The target is a bacterial peptidase A2 domain-containing protein.

Target sequence: MIFQGRYENEGGIFRPYIGVDVLSPANEWVIVDFLIDPRADETFLDFSFIKKFNVNTKGIDVRDDVGGVGGSGVPYFQIDSALKLISPRGTKVFSGKINVFLEPHSSEVPLLGRDVLDNFVVIFDRKQNSILLLDEEEQYKIGF

Starting nanobody, numbered sequentially along the chain: EVQLVESGGGLVQAGGSLRLSCVASGIIDSDDIRAWYRQPPGNERDWVATIQDGRAKYADSVKGRFTVSRDNAKNTLYLQMNSLEPEDTATYYCWDLEDGIWGQGTLVTVSS

Here is the predicted structure of the unmutated complex.
């Protein structure tokens, strides 16, 4: 399967995004636009997810120890959830712990990190305004 | 209707100490997440420390110098600031996740 992202123009800077379904606390799939971020060790939901989807924050374990761009000194916590990537030919689901930023001044966008990205061949094609995530079923050749 | 009121800010010399207080005007659950943030002049608000159920986390820039604590009987969150540096100059804000509210802030100025 091939999953497709796009570049967005943000103040003259083009950044790679992909829409991914996230399992909400109400057991509903909700679309989230993730920044495709190979620098991030792990995937993060932004702070707005907490209030928007009524995430339960009672008794959570506040953490600050994950590496990457949001690394040391940024508070976050984990939820049990799932990510669903959608293509015209099917879906791929990643279940488990997902990080949520606990930063109320969110300049942070949702980040799709290497925990997900390392499952794919990732092609960043700014000239075609496209990002392709190729799963293990896909074969590719590089031509000159 | 919960309100947060910070106090204890002021002018202090580098290397000095200061204790900030944040008094809440309503019932706050001991499991609620409470935090200190700071806004340096002309900059964005930065995370300082978070406490939940007696467990605290700190930004790297303040680890070992700042201590957050709470007194549930007084509905008060404290920030003990030691070994203050000029870079600690900011308006300090108390924040509460459950109600999504901020205090008015208290100014801390650290002079060299």
């Amino acid at each position: 399967m091939i999953f497709q992202g796009r570049y967005e123009n943000e103040g003259g800077i083009f950044r790679p995004y992909i829409g991914v379904d996230v399992l909400s606390p109400a057991n509903e799939w909700v679309i989230v636009d993730f920044l495709i971020d190979p620098r991030a060790d792990e995937t993060f939901l932004d702070f707005s997810f907490i209030k928007k989807f009524n995430v339960n924050t009672k008794g959570i374990d506040v953490r600050d120890d994950v590496g990457g761009v949001g690394g040391s000194g940024v508070p976050y916590f984990q939820i049990d959830s799932a990510l669903k990537l959608i293509s015209p030919r099917g879906t791929k689901v990643f279940s488990g712990k997902i990080n949520v930023f606990l930063e109320p001044h969110s300049s942070e966008v949702p980040l799709l990190g290497r925990d997900v990205l390392d499952n794919f061949v990732v092609i960043f094609d700014r000239k075609q305004n496209s990002i392709l995530l190729l799963d293990e079923e896909e074969q590719y050749k590089i031509g000159f | 209707e919960v309100q947060l009121v910070e106090s204890g800010g002021g002018l202090v010399q580098a290397g000095g100490s200061l204790r900030l207080s944040c008094v809440a005007s309503g019932i706050i659950d001991s499991d609620d997440i409470r935090a200190w943030y700071r806004q340096p002049p002309g900059n964005e608000r930065d995370w300082v420390a978070t406490i939940q159920d007696g467990r605290a986390k700190y930004a790297d820039s303040v680890k070992g110098r700042f201590t957050v604590s709470r007194d549930n009987a007084k509905n008060t969150l404290y920030l003990q600031m030691n070994s203050l540096e000029p870079e600690d100059t900011a308006t300090y804000y108390c924040w509460d996740l459950e109600d999504g509210i901020w205090g008015q802030g208290t100014l801390v100025t650290v002079s060299s």

All structures and binding changes here are computed predictions, not measurements.

## Mutant 1: D31P

With D31P, the interface is predicted to become weaker than in the starting nanobody, our initial baseline. D31, in CDR1, only grazes the target's K58, and the mutant has no reliable pose from which to read new contacts. Proline removes a negative charge near that lysine and restricts the loop backbone, and either could be the cost.

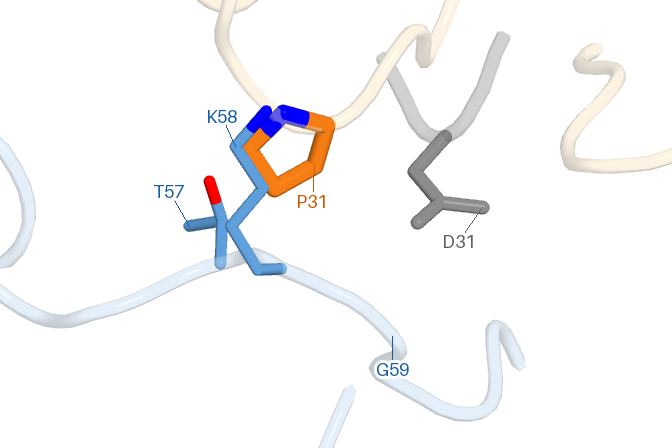
D31P laid onto the earlier design's pose near target T57, K58 and G59, with the old side chain gray, the new one orange and target residues blue. These views use one predicted model apiece and draw its polar contacts as dashes; only those that persist from model to model count as bonds in the text.

## Mutant 2: K57R

The predicted affinity of K57R comes out behind the baseline. K57, in CDR2, rests against the target's V62, whereas the arginine version cannot be placed with confidence. The charge is conserved, so the difference may be one of shape, with the broad guanidinium group a poorer fit beside the valine.

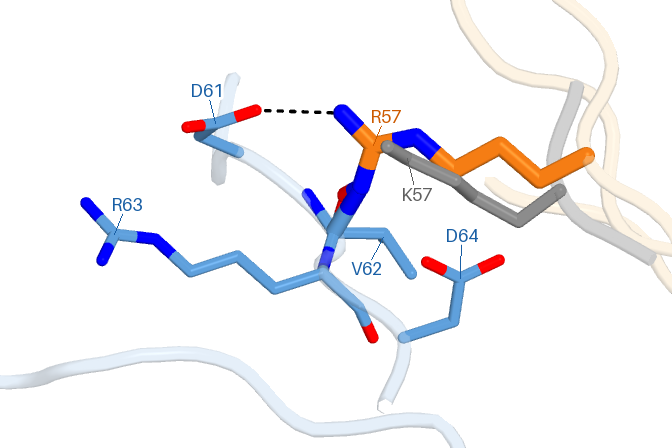
K57R beside target D61, V62, R63 and D64.

## Mutant 3: E98L

Against the target, the E98L form is expected to perform worse than the baseline. E98, in CDR3, makes a backbone hydrogen bond with the target's K51. Leucine could in principle keep such a bond, but the mutant's pose is too uncertain to check. The lost negative charge may matter, since the target's K51 and K58 are both nearby.

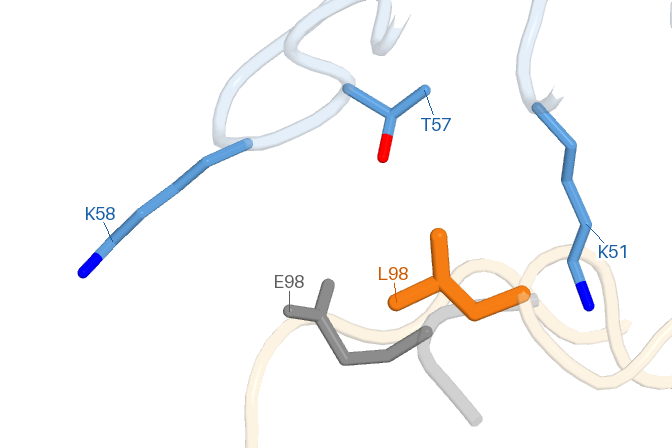
E98L with target K51, T57 and K58.

## Mutant 4: R55S+L97N

Under R55S+L97N, the modelled interface weakens. R55, in CDR2, hardly reaches the target's I60. L97, in CDR3, is much more involved, lying against target F47, T57 and L102 and making a backbone hydrogen bond with K51. No dependable pose emerges for the mutant. A polar asparagine on that largely hydrophobic patch is a plausible culprit, but the two mutations cannot be separated here.

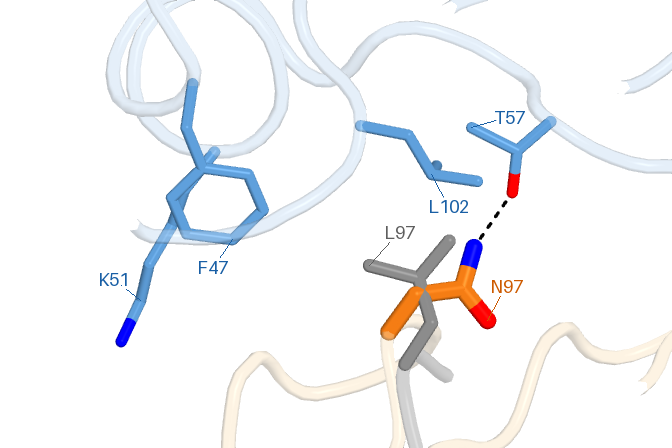
L97N among target F47, K51, T57 and L102.

## Mutant 5: Q52I

Q52I falls behind the baseline in predicted affinity. The amide of Q52, in CDR2, hydrogen-bonds to the backbone of the target's T57. Isoleucine has no side-chain donor or acceptor, and the mutant's placement is uncertain. My inference is that this exposed stretch of target backbone needs a polar partner.

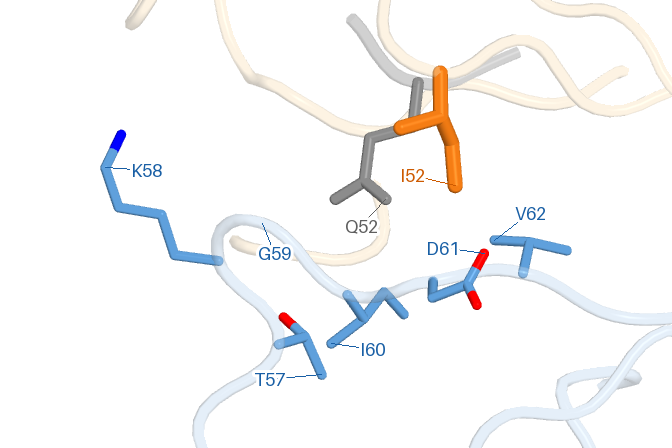
Q52I beside the target loop running from T57 to V62.

## Mutant 6: T50N

The T50N form is predicted to do worse than the baseline. T50, in CDR2, sits against the target's V62, and with asparagine there the complex has no convincing pose. The swap trades a branched side chain bearing a methyl group for a more polar amide, probably a poor match for valine.

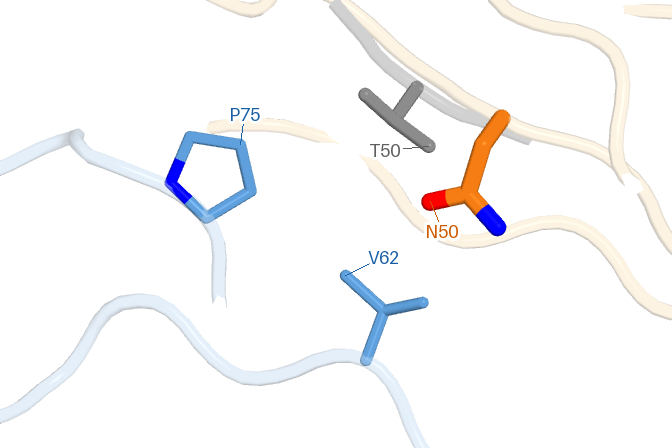
T50N near target V62 and P75.

## Mutant 7: E98S

With E98S, the computed interface gets weaker. Whether the backbone hydrogen bond from position 98 to the target's K51 survives is unclear, because the mutant is not reliably positioned. A small polar residue has now lost out, as a hydrophobic one did, which points toward the charge or reach of glutamate.

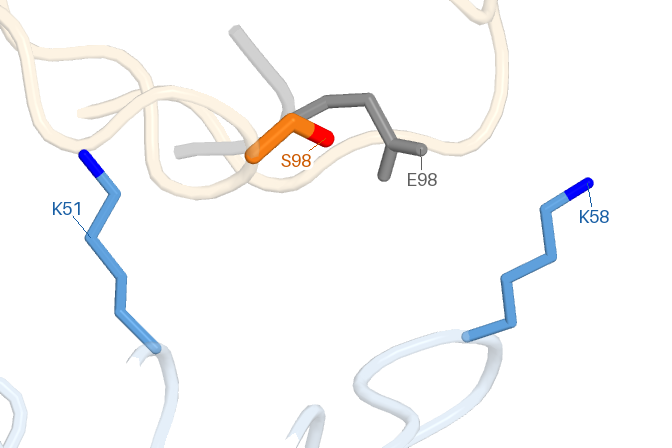
E98S with target K51 and K58.

## Mutant 8: D99A

The predicted affinity of D99A comes out ahead, and it becomes the baseline. D99, in CDR3, has no consistent contact with the target, and alanine only brushes the target's K51. Elsewhere, the binder's R55 gains a hydrogen bond to the backbone of target I60.

The local contacts do not explain the gain. Removing the aspartate may let CDR3, and the nanobody with it, settle a little differently.

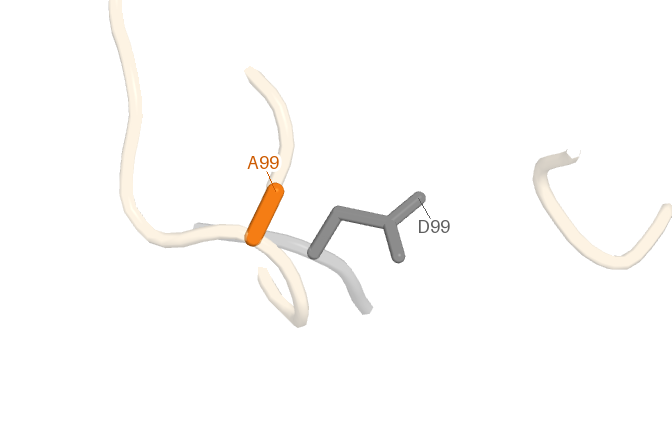
D99A, with no target residue close enough to be drawn.

## Mutant 9: E98H

E98H is expected to perform worse than the baseline, which now carries D99A. In this background, E98 forms a salt bridge with the target's K58 as well as its backbone hydrogen bond with K51. The histidine version yields no trustworthy pose. A mostly neutral histidine cannot replace that ion pair, which fits a preference for an acid here.

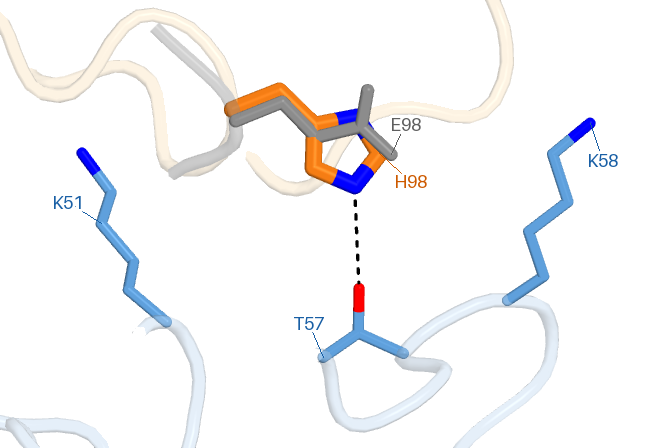
E98H near target K51, T57 and K58.

## Mutant 10: I33F

Under I33F, the interface is predicted to become far weaker. I33, in CDR1, nestles against the target's I60 and L102, while the phenylalanine mutant cannot be docked with any confidence. Both side chains are hydrophobic, so the likely problem is fitting a larger, rigid ring into a space that suits isoleucine.

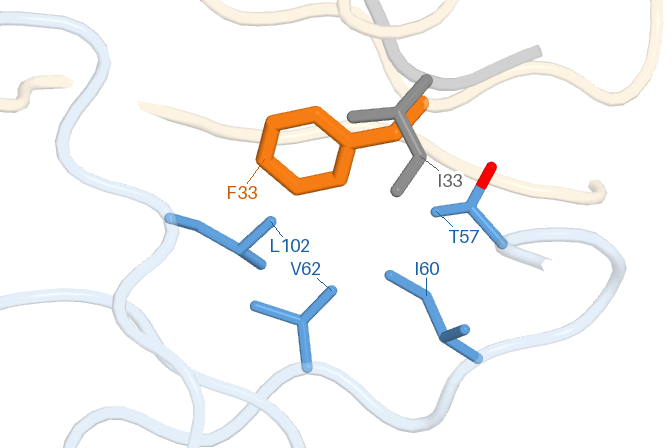
I33F among target T57, I60, V62 and L102.

## Mutant 11: D31Y+I33W

The modelled affinity of D31Y+I33W lands far behind the baseline. By now the binder's D31 both leans on the target's K58 and forms a salt bridge with it, while I33 contacts target I60 and L102. The mutant's contacts cannot be read reliably. Tyrosine gives up the charge pairing and tryptophan is bulkier even than phenylalanine, so both mutations could contribute.

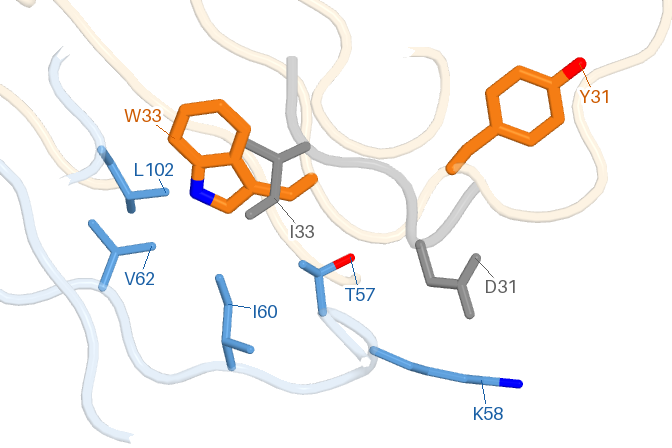
D31Y+I33W with target T57, K58, I60, V62 and L102.

## Mutant 12: L97F

Against the target, the L97F form is predicted to perform better than the baseline, so it is kept alongside D99A. Leucine at this CDR3 position contacts target F47, T57 and L102. Phenylalanine keeps F47 and T57, shifts from L102 toward I50 and K51, and preserves the backbone hydrogen bond with K51. The ring presumably covers more of the target helix that carries F47, I50 and K51.

Elsewhere, the binder's Q52 gains a hydrogen bond to the backbone of target G59. The binder's D29 loses its salt bridge with target K58, and its Y37 loses a hydrogen bond to the backbone of target L102, but the trade is favorable overall.

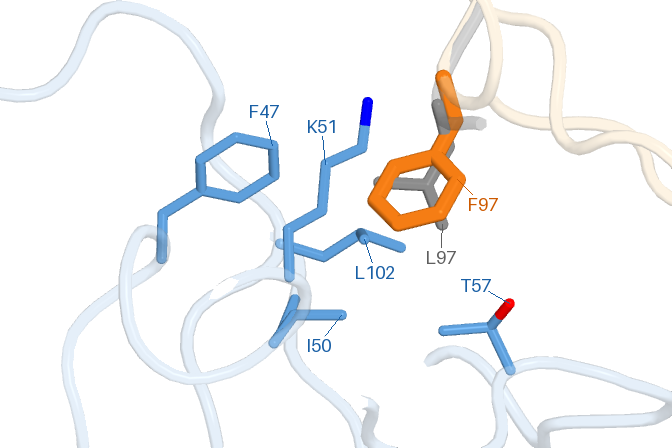
L97F with target F47, I50, K51, T57 and L102.

## Mutant 13: I33F

With I33F added to D99A+L97F, the computed interface becomes much weaker. Isoleucine still lies against the target's I60 and L102, and phenylalanine again leaves the pose unresolved. The adjustments around the binder's F97 apparently have not made room for a ring at position 33.

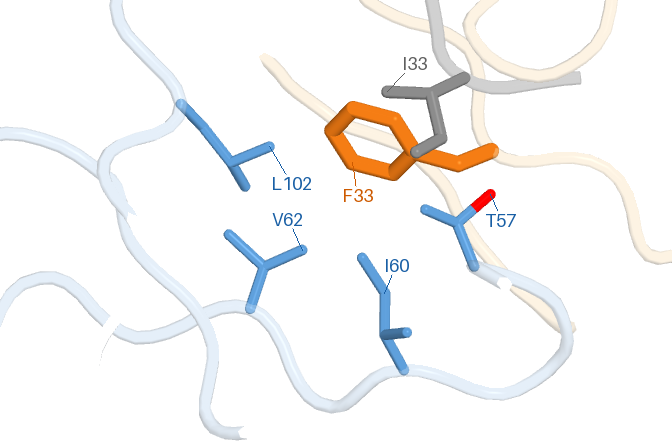
I33F near target T57, I60, V62 and L102.

## Mutant 14: E98H

On the same baseline, the predicted affinity of E98H comes out far behind. E98 now shows only its backbone hydrogen bond with the target's K51, and the mutant has no credible pose. Without a steady salt bridge to lose, the contacts do not account for so large a drop, although longer-range attraction to the target's lysines may play a part.

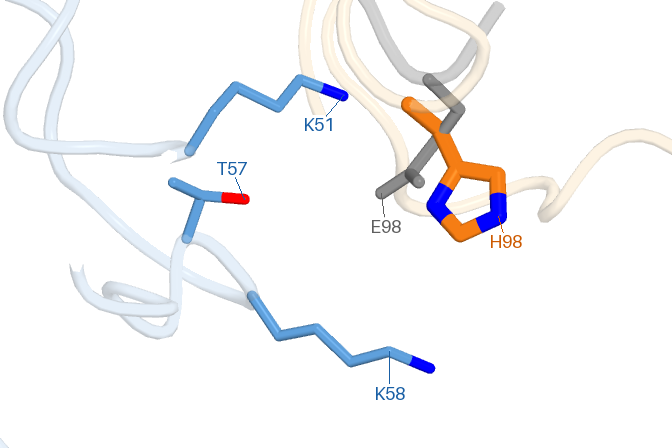
E98H beside target K51, T57 and K58.

## Mutant 15: T50I+K57Y

The T50I+K57Y form is expected to outperform the baseline, and both CDR2 mutations are carried forward. T50 by this point makes only glancing contact with the target's V62, whereas isoleucine packs against both V62 and P75. At binder position 57, lysine touches only V62, while tyrosine lies along target D61 and V62 and hydrogen-bonds to the backbone of I60.

The binder's W47 also gains a hydrogen bond to the backbone of target G73, and its R55 forms a salt bridge with target D61. More nonpolar surface around V62 seems to help, consistent with the setbacks from T50N and K57R. Neither new mutation is tested alone, though, so the credit belongs to the pair.

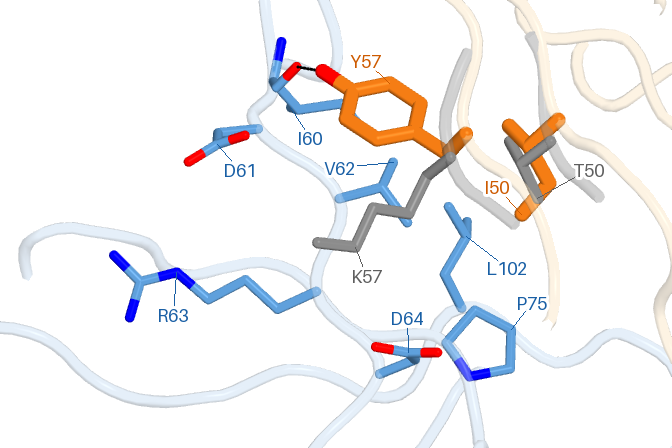
T50I+K57Y with target I60, D61, V62, R63, D64, P75 and L102.

## Mutant 16: I33F

Under I33F, the interface of this updated baseline is predicted to become far weaker. This time there is a pose to inspect, and phenylalanine contacts the target's I60 just as isoleucine does.

The changes show up elsewhere. The binder's Q52 loses its hydrogen bonds to the backbone of target G59 and I60, and its Y37 exchanges a hydrogen bond with target E103 for one with the backbone of L102. This suggests that the ring fits only by nudging the neighboring polar contacts out of register.

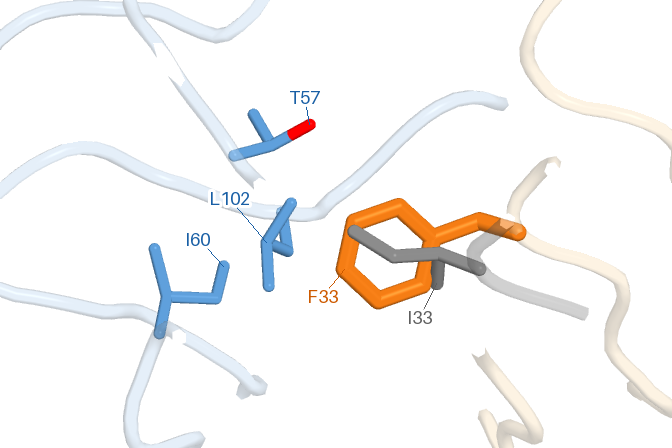
I33F with target T57, I60 and L102.

## Mutant 17: E98H

The modelled affinity of E98H trails the baseline. Histidine keeps the same backbone hydrogen bond with the target's K51 that glutamate makes, so the direct contacts leave the loss unexplained. Every replacement tried at this position removes the negative charge, and electrostatics remains a reasonable but unproven explanation.

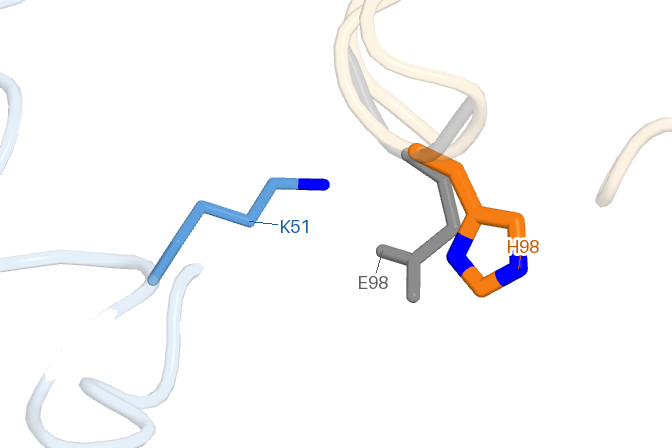
E98H next to target K51.

## What this target wants

The best design is T50I+K57Y+L97F+D99A. It is predicted to bind far better than the starting nanobody, with moderate confidence in the modelled interface.

Final sequence: EVQLVESGGGLVQAGGSLRLSCVASGIIDSDDIRAWYRQPPGNERDWVAIIQDGRAYYADSVKGRFTVSRDNAKNTLYLQMNSLEPEDTATYYCWDFEAGIWGQGTLVTVSS

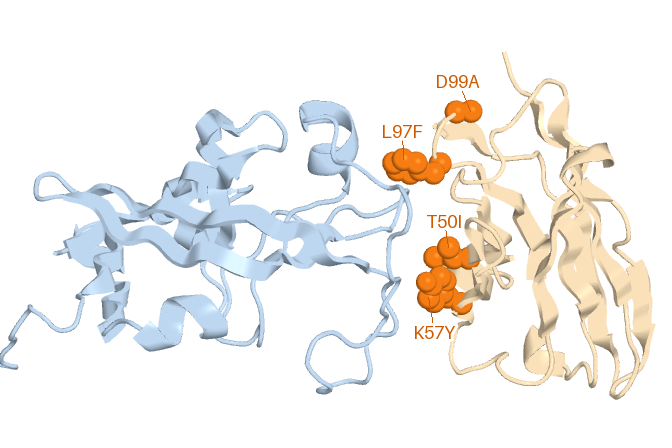
The whole final complex, with the target pale blue, the binder pale orange and side chains that differ from the start as orange spheres.

The predictions favor hydrophobic coverage of two areas. In CDR3, an aromatic residue at 97 covers target F47, I50, K51, T57 and L102, with the binder's W95 alongside on F47 and P104. In CDR2, isoleucine at 50 and tyrosine at 57 are favored as a pair around target V62. Between these areas, binder position 33 does best with a compact aliphatic side chain against target I60.

The target loop from T57 to D61 also calls for polar partners. The binder's Q52 hydrogen-bonds to its backbone, R55 pairs with D61, and D31 pairs with K58. Glutamate is preferred at binder position 98, while neighboring 99 does better as alanine than as aspartate.

The framework contributes too, although none of it is mutated here. The binder's Y37, R45 and W102 meet target E103 to H105, and its W47 meets D64, G73 and P75. The binder's D60 sits near the like-charged target D64, a possible liability that remains untested.

The predictions argue most strongly against an aromatic ring at binder position 33. They also disfavor proline at 31, asparagine at 50, isoleucine at 52, arginine at 57, the R55S+L97N pair, and leucine, serine or histidine in place of E98.